Q: The target is a nuclear transport factor 2 family protein from Pseudomonadota: MDLVEQAKGYYRAYERHDRGFMEENLRPDFTFTSPFDDHIDRDAWWKRCWPKEPLHQKFDFVTVMQDGARVFVAYECTMHIPNATHPDAHFRNAELLTFEDGKLKSVEVFFGDPPRGLTRHEFAVQSGAA

The starting binder is a nanobody, numbered sequentially along its chain: EVQLVESGGGLVQAGGSLRLSCVASGITISDSSLAWYRQPPGNERDWVATIIGDVTFYADSVKGRFTVSRDNAKNTLYLQMNSLEPEDTATYYCWDISRNIWGQGTLVTVSS

Predicted complex (target, then binder):
């Protein structure tokens, strides 16, 4: 199964605010892990992580590699939040995506540096993750 | 400041083994996504292996021969290279993927 395109689709859904894609393609037992979140479930992920208007993002993939049911993704992201102190943020993450039965079972995020001019905490607050 | 420093390269006969080290400072290696790349003479850098979380990924050309690991107490990433072939000759780099920080490289030469 070619999970590279499904992995890219996850990020494109963030860009398009495509809730339907996520409802169809995340497993019911989906978990999300980052330095701020320890295996949060799907309901918590919707509340803490899903971008809300007018926030929008653009993802530029650096590398996307599949090994079995796992996909490693590195991306550069430009996030725009109108009316924030720093409305344009550029950052980079690496993420591990695990699939089960053709749907996304889990995501684990490894942060790069916070966007220029922001601490990690400040970025989390303005992006709605804190 | 963040630094990655590779070592352990050298000249080795085909069929031999080497262990490369990448010592990190200014970051905590256990919290990082890390990779090994190699640049053969006159060529582009090629991906070798990645460790992210507890998961390892390997290029097909090195599967079964190379093992990536880390020692969190020493803040060091390792690449154990076994059954070396002349085609493995390259400068080997470690890379902090999410921070986009490269080491300076260590040369491995495999003679036939």
């Amino acid at each position: 199964m070619d999970l590279v395109e499904q992995a890219k689709g996850y990020y494109r859904a963030y860009e398009r605010h495509d809730r339907g894609f996520m409802e169809e393609n995340l497993r019911p037992d989906f978990t999300f892990t980052s330095p701020f979140d320890d295996h949060i479930d799907r309901d918590a992920w919707w509340k803490r992580c899903w971008p809300k208007e007018p926030l929008h993002q653009k993802f530029d993939f650096v590398t996307v590699m599949q090994d079995g049911a796992r996909v490693f993704v590195a991306y550069e992201c430009t996030m725009h939040i109108p009316n924030a102190t720093h409305p344009d943020a550029h950052f980079r993450n690496a993420e591990l995506l695990t699939f089960e039965d053709g749907k996304l079972k889990s995501v684990e995020v490894f942060f790069g540096d916070p966007p220029r001019g922001l601490t990690r905490h400040e970025f989390a607050v303005q992006s709605g993750a804190a | 400041e963040v630094q990655l420093v590779e070592s352990g390269g050298g000249l080795v006969q085909a069929g031999g083994s080497l262990r490369l080290s990448c010592v990190a400072s200014g970051i905590t290696i256990s919290d990082s996504s890390l990779a090994w790349y190699r640049q053969p003479p006159g060529n582009e850098r090629d991906w070798v292996a990645t460790i992210i979380g507890d998961v390892t990924f390997y290029a097909d050309s090195v599967k079964g021969r190379f093992t990536v690991s880390r020692d969190n107490a020493k803040n060091t990433l390792y690449l154990q290279m076994n059954s070396l072939e002349p085609e493995d000759t390259a400068t080997y780099y470690c890379w902090d993927i999410s921070r986009n920080i490269w080491g300076q490289g260590t040369l491995v030469t495999v003679s036939s």

A: All structures and binding effects here are computed predictions, with no experimental measurement behind them.

Q: In the binder's CDR3, I97 rests against target F72 and A94 and makes a backbone hydrogen bond to R92. Would the I97M variant bind more weakly than the starting design, or more strongly?

A: More strongly, the prediction says, so it becomes the incumbent, the design that further replacements build on. M97 keeps the F72 contact and the hydrogen bond but loses A94. The contacts alone don't explain the gain.

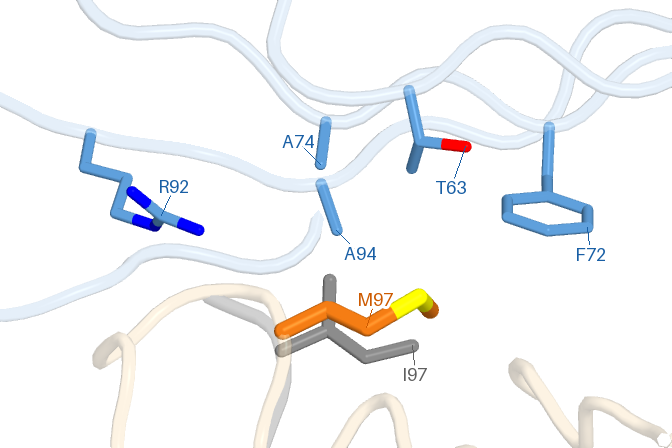
I97M, with the old side chain gray, the new one orange, and target T63, F72, A74, R92 and A94 blue. Here and below, any dashes link polar atoms that lie close in one sampled model; the discussion ignores those that don't recur across predictions.

Q: In CDR2, binder T50 touches target F72, and F57 lies against Q66, D67, R70, V71, F72 and L96. In CDR3, R99 forms a salt bridge with target D113. Is the variant with T50M, F57Y and R99Y better, worse or the same for binding?

A: Far worse, as predicted, with no reliable binding arrangement. Added bulk near F72 or the lost charge could be responsible, but the replacements can't be separated.

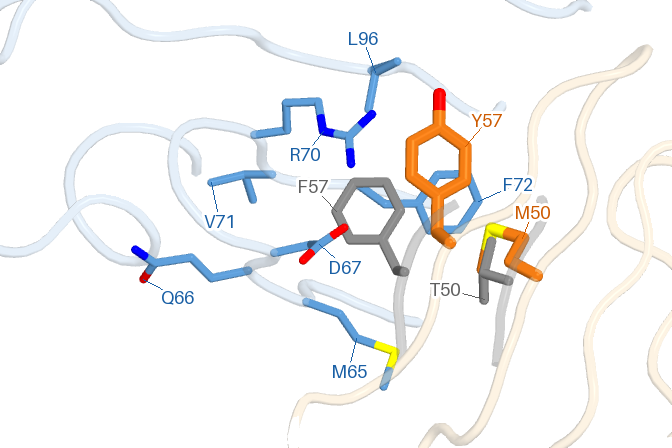
F57Y and T50M, with target residues including D67, R70, F72 and L96.

Q: Binder T56, in CDR2, only grazes target D67. Give a verdict on T56S: tighter, looser or the same binding?

A: Much looser in the prediction, which finds no convincing complex. So slight a contact doesn't explain that. Threonine's branched side chain may help hold the local backbone in shape.

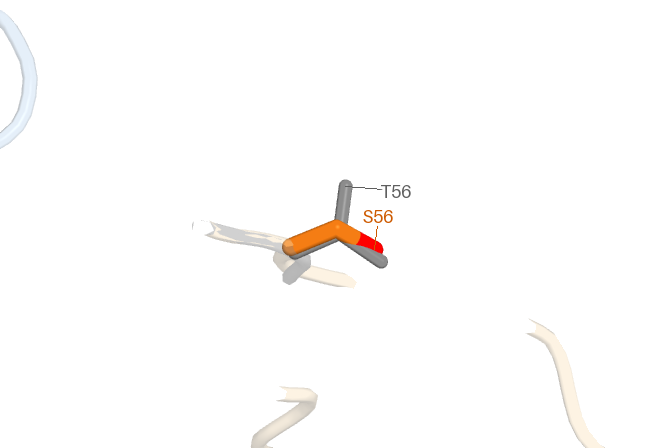
T56S, with no target residue near enough to be drawn.

Q: Binder W95, in CDR3, sits against target V62 and T63. Tell me if W95K compromises binding.

A: Yes, predicted binding is badly compromised, and the binder's placement becomes uncertain. A flexible, charged lysine is probably a poor substitute for a broad ring covering this strand.

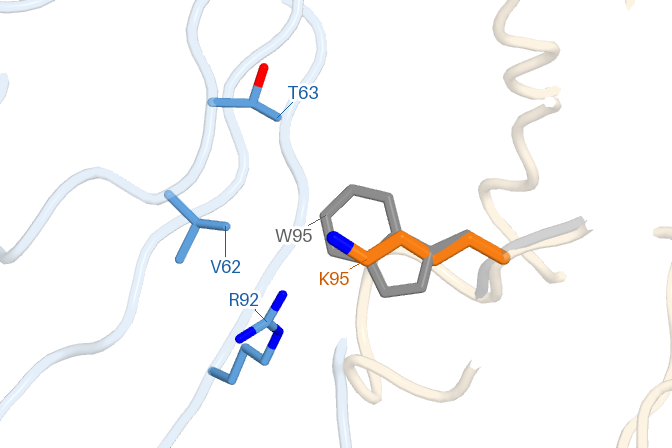
W95K overlaid on the incumbent's pose, beside target V62, T63 and R92.

Q: Binder S32, in CDR1, has no steady contact. In CDR2, I52 touches target F72, A94, E95, L96 and F110, while G53 brushes F110. Would S32D, I52S and G53D together bind more weakly than the incumbent, or more strongly?

A: Much more weakly, by prediction, and no dependable complex emerges. Putting polar and charged groups beside a hydrophobic patch is a plausible cause, though no single replacement can be blamed.

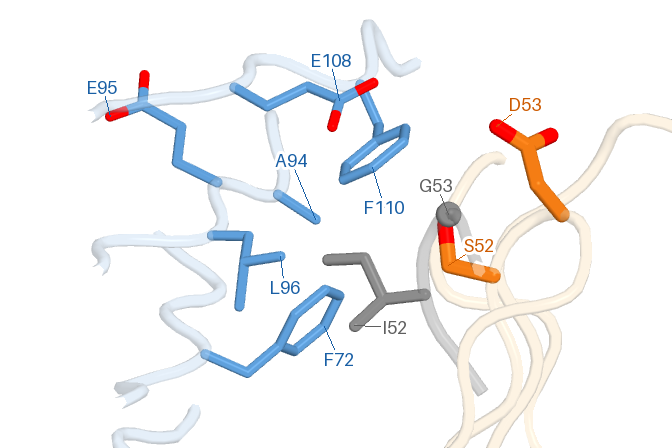
I52S and G53D, with target residues including F72, L96, E108 and F110.

Q: Binder V55, in CDR2, contacts target R70 and L96. Is V55F better, worse or the same?

A: Worse, as modelled. F55 reaches the same partners, but nearby binder F57 loses target Q66 and V71. The larger ring seems to disturb its neighbor without finding anything new to hold.

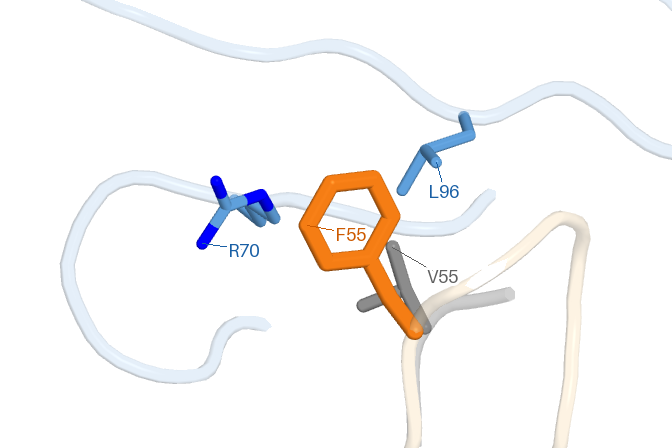
V55F beside target R70 and L96.

Q: Binder R99 pairs with target D113. What is the verdict on R99N: tighter, looser or the same?

A: Far looser, the prediction suggests, with no clear docking position. Asparagine is shorter and neutral, so losing the salt bridge is the likely cost.

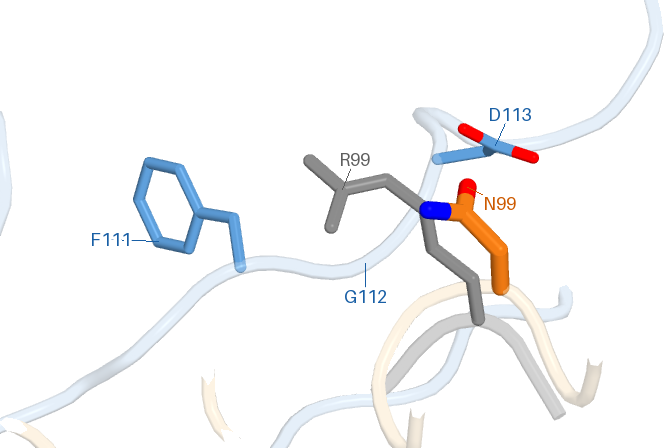
R99N overlaid on the incumbent's pose, near target F111, G112 and D113.

Q: Binder I52 covers the target patch around F72, L96 and F110. Does I52V compromise binding?

A: Yes, severely, according to the prediction, which cannot place the binder reliably. Valine is just one carbon smaller, so this incumbent may depend on isoleucine's full reach.

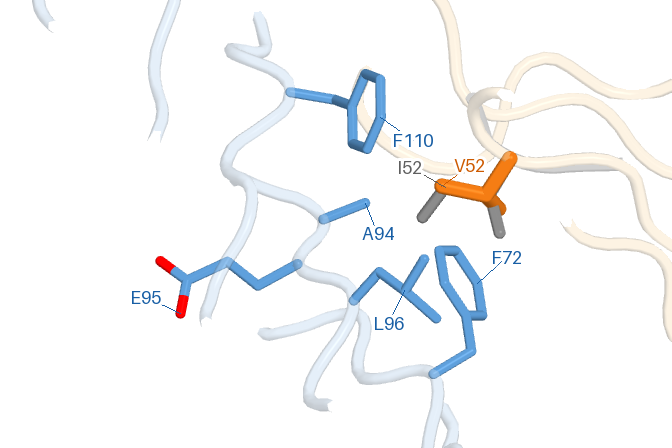
I52V among target F72, A94, E95, L96 and F110.

Q: Binder I52 sits on that patch, V55 meets target R70 and L96, and R99 pairs with target D113. Would combining I52S, V55F and R99N make binding weaker or stronger?

A: Much weaker is the expectation, and no credible complex is found. V55F and R99N each hurt alone, and adding I52S brings no rescue.

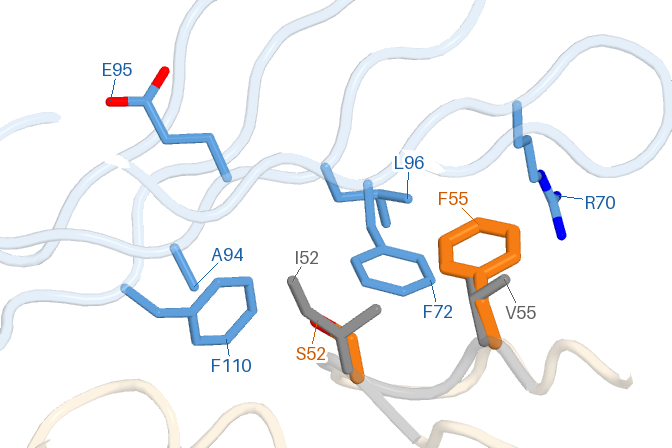
I52S and V55F overlaid on the incumbent's pose, with target residues including R70, F72, L96 and F110.

Q: Binder F57 spans target Q66, D67, R70, V71, F72 and L96. Is F57L better, worse or the same as the incumbent?

A: Far better in predicted binding, so the incumbent now carries I97M and F57L. L57 touches only D67 and R70, and binder I52 loses target F72. However, binder framework residue Y37 gains a hydrogen bond to target T63, and binder Y58 gains a backbone hydrogen bond to D67. The smaller side chain may let the binder settle where those bonds can form.

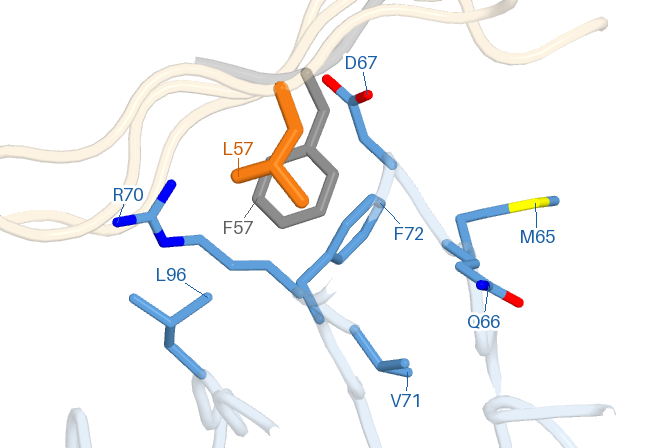
F57L, with target residues including Q66, D67, R70, F72 and L96.

Q: Binder I52 now rests on target A94, E95, L96 and F110. Give a verdict on I52S alone: tighter, looser or the same?

A: Much looser, as computed, with no well-defined complex. Serine presumably gives up hydrophobic packing that nothing else in this variant makes up for.

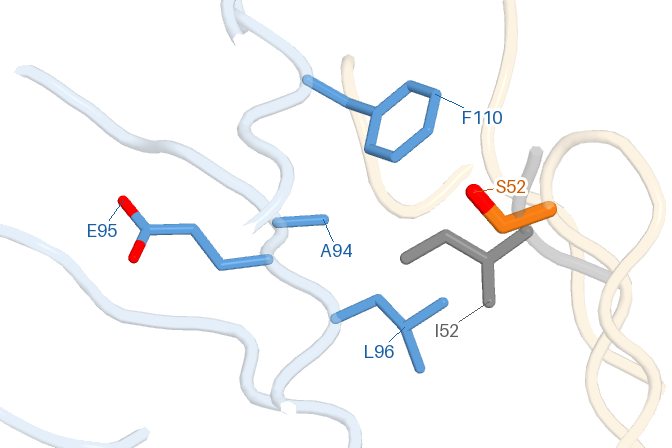
I52S overlaid on the incumbent's pose, beside target A94, E95, L96 and F110.

Q: Binder T50 touches target F72, and G53 skims F110. In CDR3, S98 lies against target N93 and A94 and hydrogen-bonds to the F111 backbone. Tell me if T50K, G53Y and S98R together compromise binding.

A: Yes, predicted binding suffers greatly, and no trustworthy arrangement appears. All three add bulk and two add positive charge, which may be too much for this largely nonpolar surface.

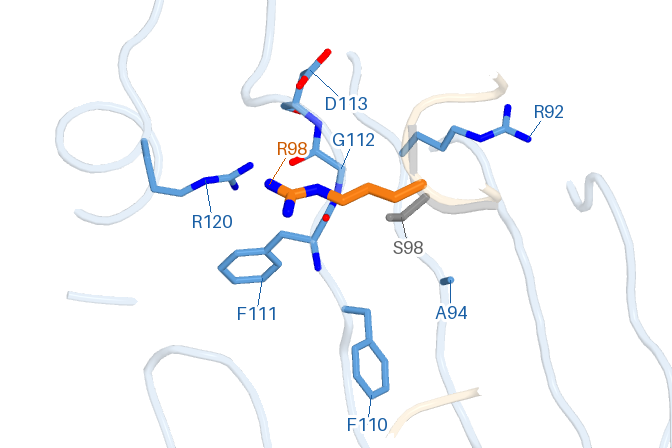
S98R overlaid on the incumbent's pose, with target residues including R92, F110, D113 and R120.

Q: Binder G53 lies at the edge of target F110, V55 touches R70 and L96, and L57 touches D67 and R70. Would a variant with G53D, V55I and L57F bind more weakly or more strongly?

A: Far more weakly, the prediction indicates, leaving its position unresolved. Undoing the helpful F57L probably contributes, though the other replacements may too.

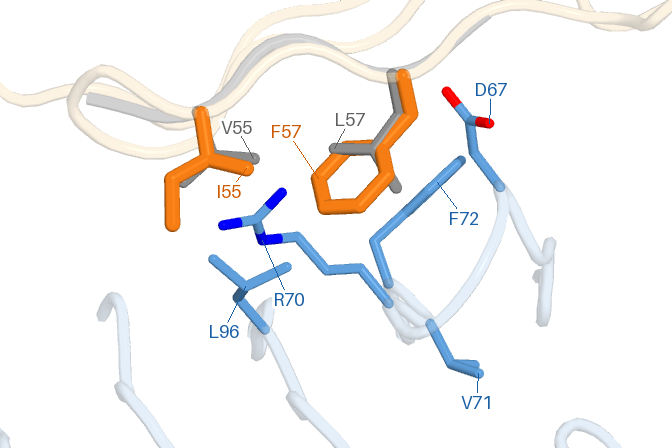
L57F and V55I overlaid on the incumbent's pose, near target D67, R70, V71, F72 and L96.

Q: Binder I52 contacts target A94, E95, L96 and F110, and S98 contacts N93, A94 and the F111 backbone. Binder R99 now only brushes target R92 and F111 through D113. Is the variant with I52S, S98M and R99K better, worse or the same?

A: Better, as predicted, and all three replacements join the incumbent. M98 stretches across target R92, N93, A94, F110, F111 and G112. K99 makes a salt bridge with D113, and S52 touches F72 and F110.

Elsewhere, binder L57 gains target F72 and M97 gains M65, while binder W47, V55 and N100 lose target F72, R70 and R92, respectively. Since I52S alone is so damaging, its companions appear to compensate, perhaps by shifting the hydrophobic load to CDR3.

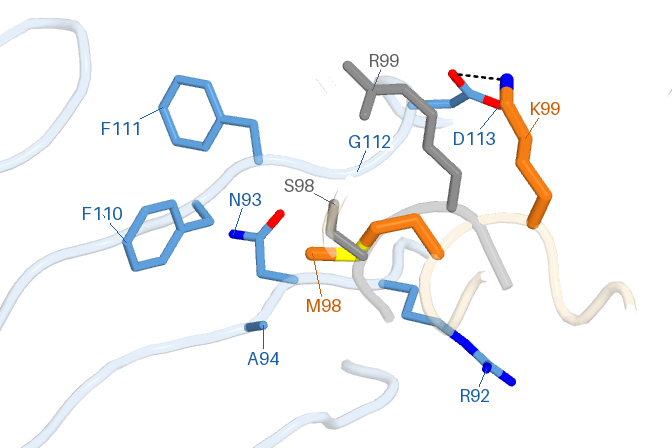
S98M and R99K, with target R92 through A94 and F110 through D113.

Q: Binder M98 bridges the target stretches around A94 and F110. Your verdict on M98S: tighter, looser or the same?

A: Far looser in the prediction, with no settled binding position. This isolates M98 as important alongside S52 and K99, probably because serine cannot fill the same space.

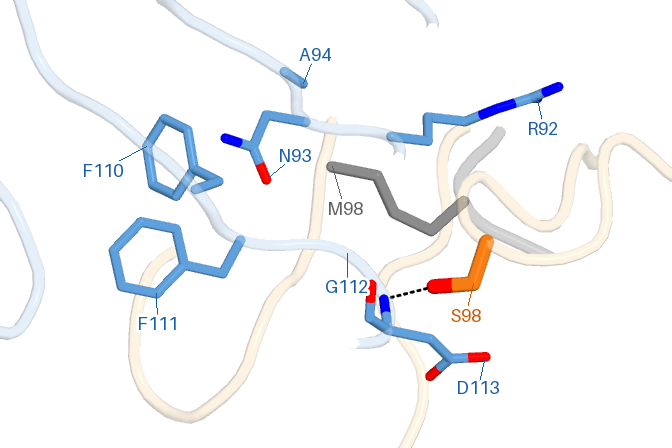
M98S, with target residues including R92, A94, F110 and F111.

Q: Binder T50 still leans on target F72. Tell me if T50D compromises binding.

A: Yes, heavily, as modelled, and the complex is no longer well defined. Burying a negative charge against a hydrophobic ring is likely to be costly.

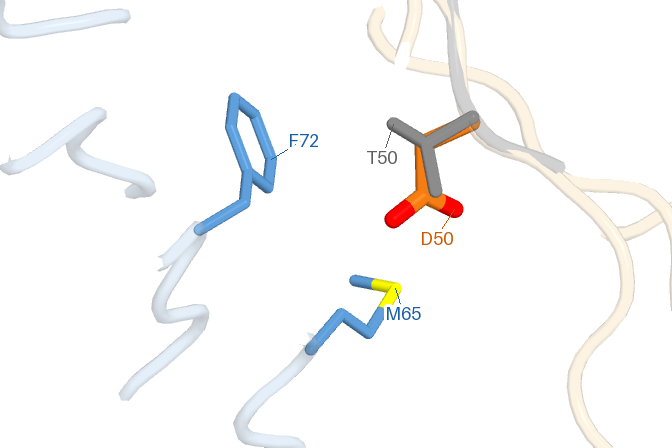
T50D overlaid on the incumbent's pose, beside target M65 and F72.

Q: Binder M98 covers target R92 through A94 and F110 through G112. Would M98L bind more weakly or more strongly?

A: Probably neither; predicted binding is roughly equal, so the incumbent keeps M98. L98 retains every partner except F111, while binder M97 picks up target A74 and binder N100 regains R92. Another sizeable nonpolar side chain can apparently do the job.

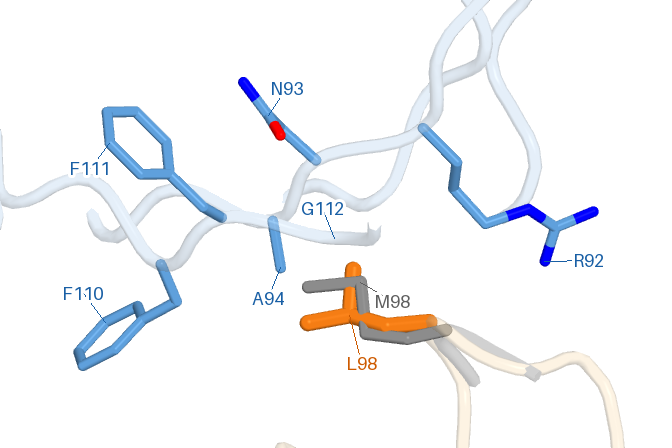
M98L, with target R92 through A94 and F110 through G112.

Q: Binder L57 nestles against target D67, R70, F72 and L96. Is L57F better, worse or the same here?

A: Far worse, by prediction. F57 touches the same residues, but binder M97 loses target M65 and binder M98 loses R92. The ring may shift the binder enough to loosen CDR3's fit.

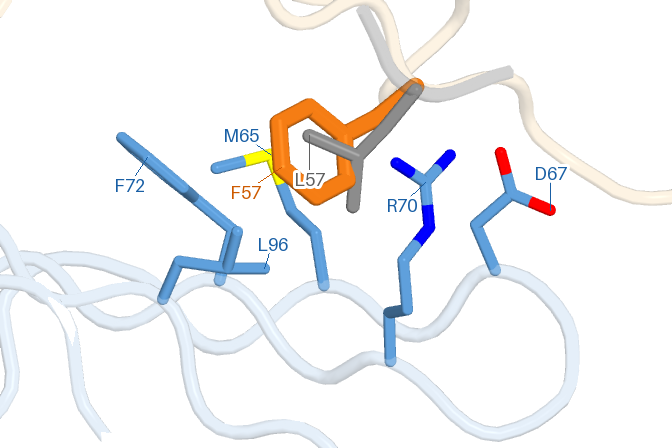
L57F among target M65, D67, R70, F72 and L96.

Q: Which design comes out best overall?

A: The incumbent with I52S, F57L, I97M, S98M and R99K, which has a confidently modelled interface and is predicted to bind far better than the start: EVQLVESGGGLVQAGGSLRLSCVASGITISDSSLAWYRQPPGNERDWVATISGDVTLYADSVKGRFTVSRDNAKNTLYLQMNSLEPEDTATYYCWDMMKNIWGQGTLVTVSS

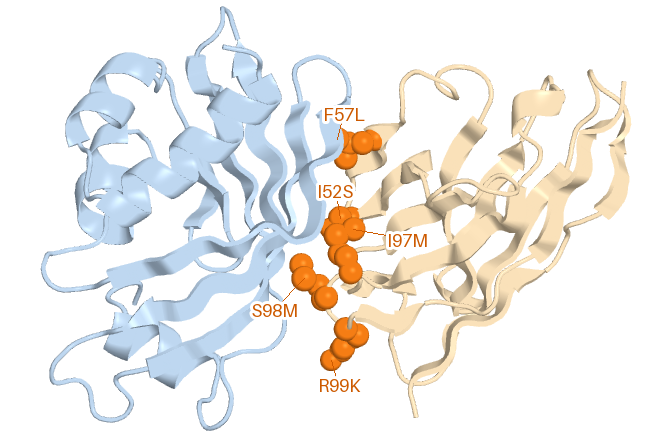
The final complex, with the target pale blue, the binder pale orange and the changed side chains as orange spheres.

Q: What does this target want from a binder?

A: The predictions favor well-fitted nonpolar side chains over the target's strands, around F72, A94, L96 and F110. On the binder, that means leucine at 57, methionine at 97, and methionine or leucine at 98, with W95 covering target V62 and T63. Position 52 depends on context: isoleucine is favored alongside S98 and R99, and serine succeeds only in variants with K99 and a larger nonpolar residue at 98.

Polar contacts surround this packing. Binder K99 and K63 form salt bridges with target D113 and D67, and binder Y37 hydrogen-bonds to target T63. Backbone hydrogen bonds link binder T56, Y58 and M97 to target R70, D67 and R92, respectively.

The predictions argue against phenylalanine at binder positions 55 or 57, aspartate at 50, serine at 56 and lysine at 95. They also disfavor giving up the positive charge at 99, or having serine at both 52 and 98.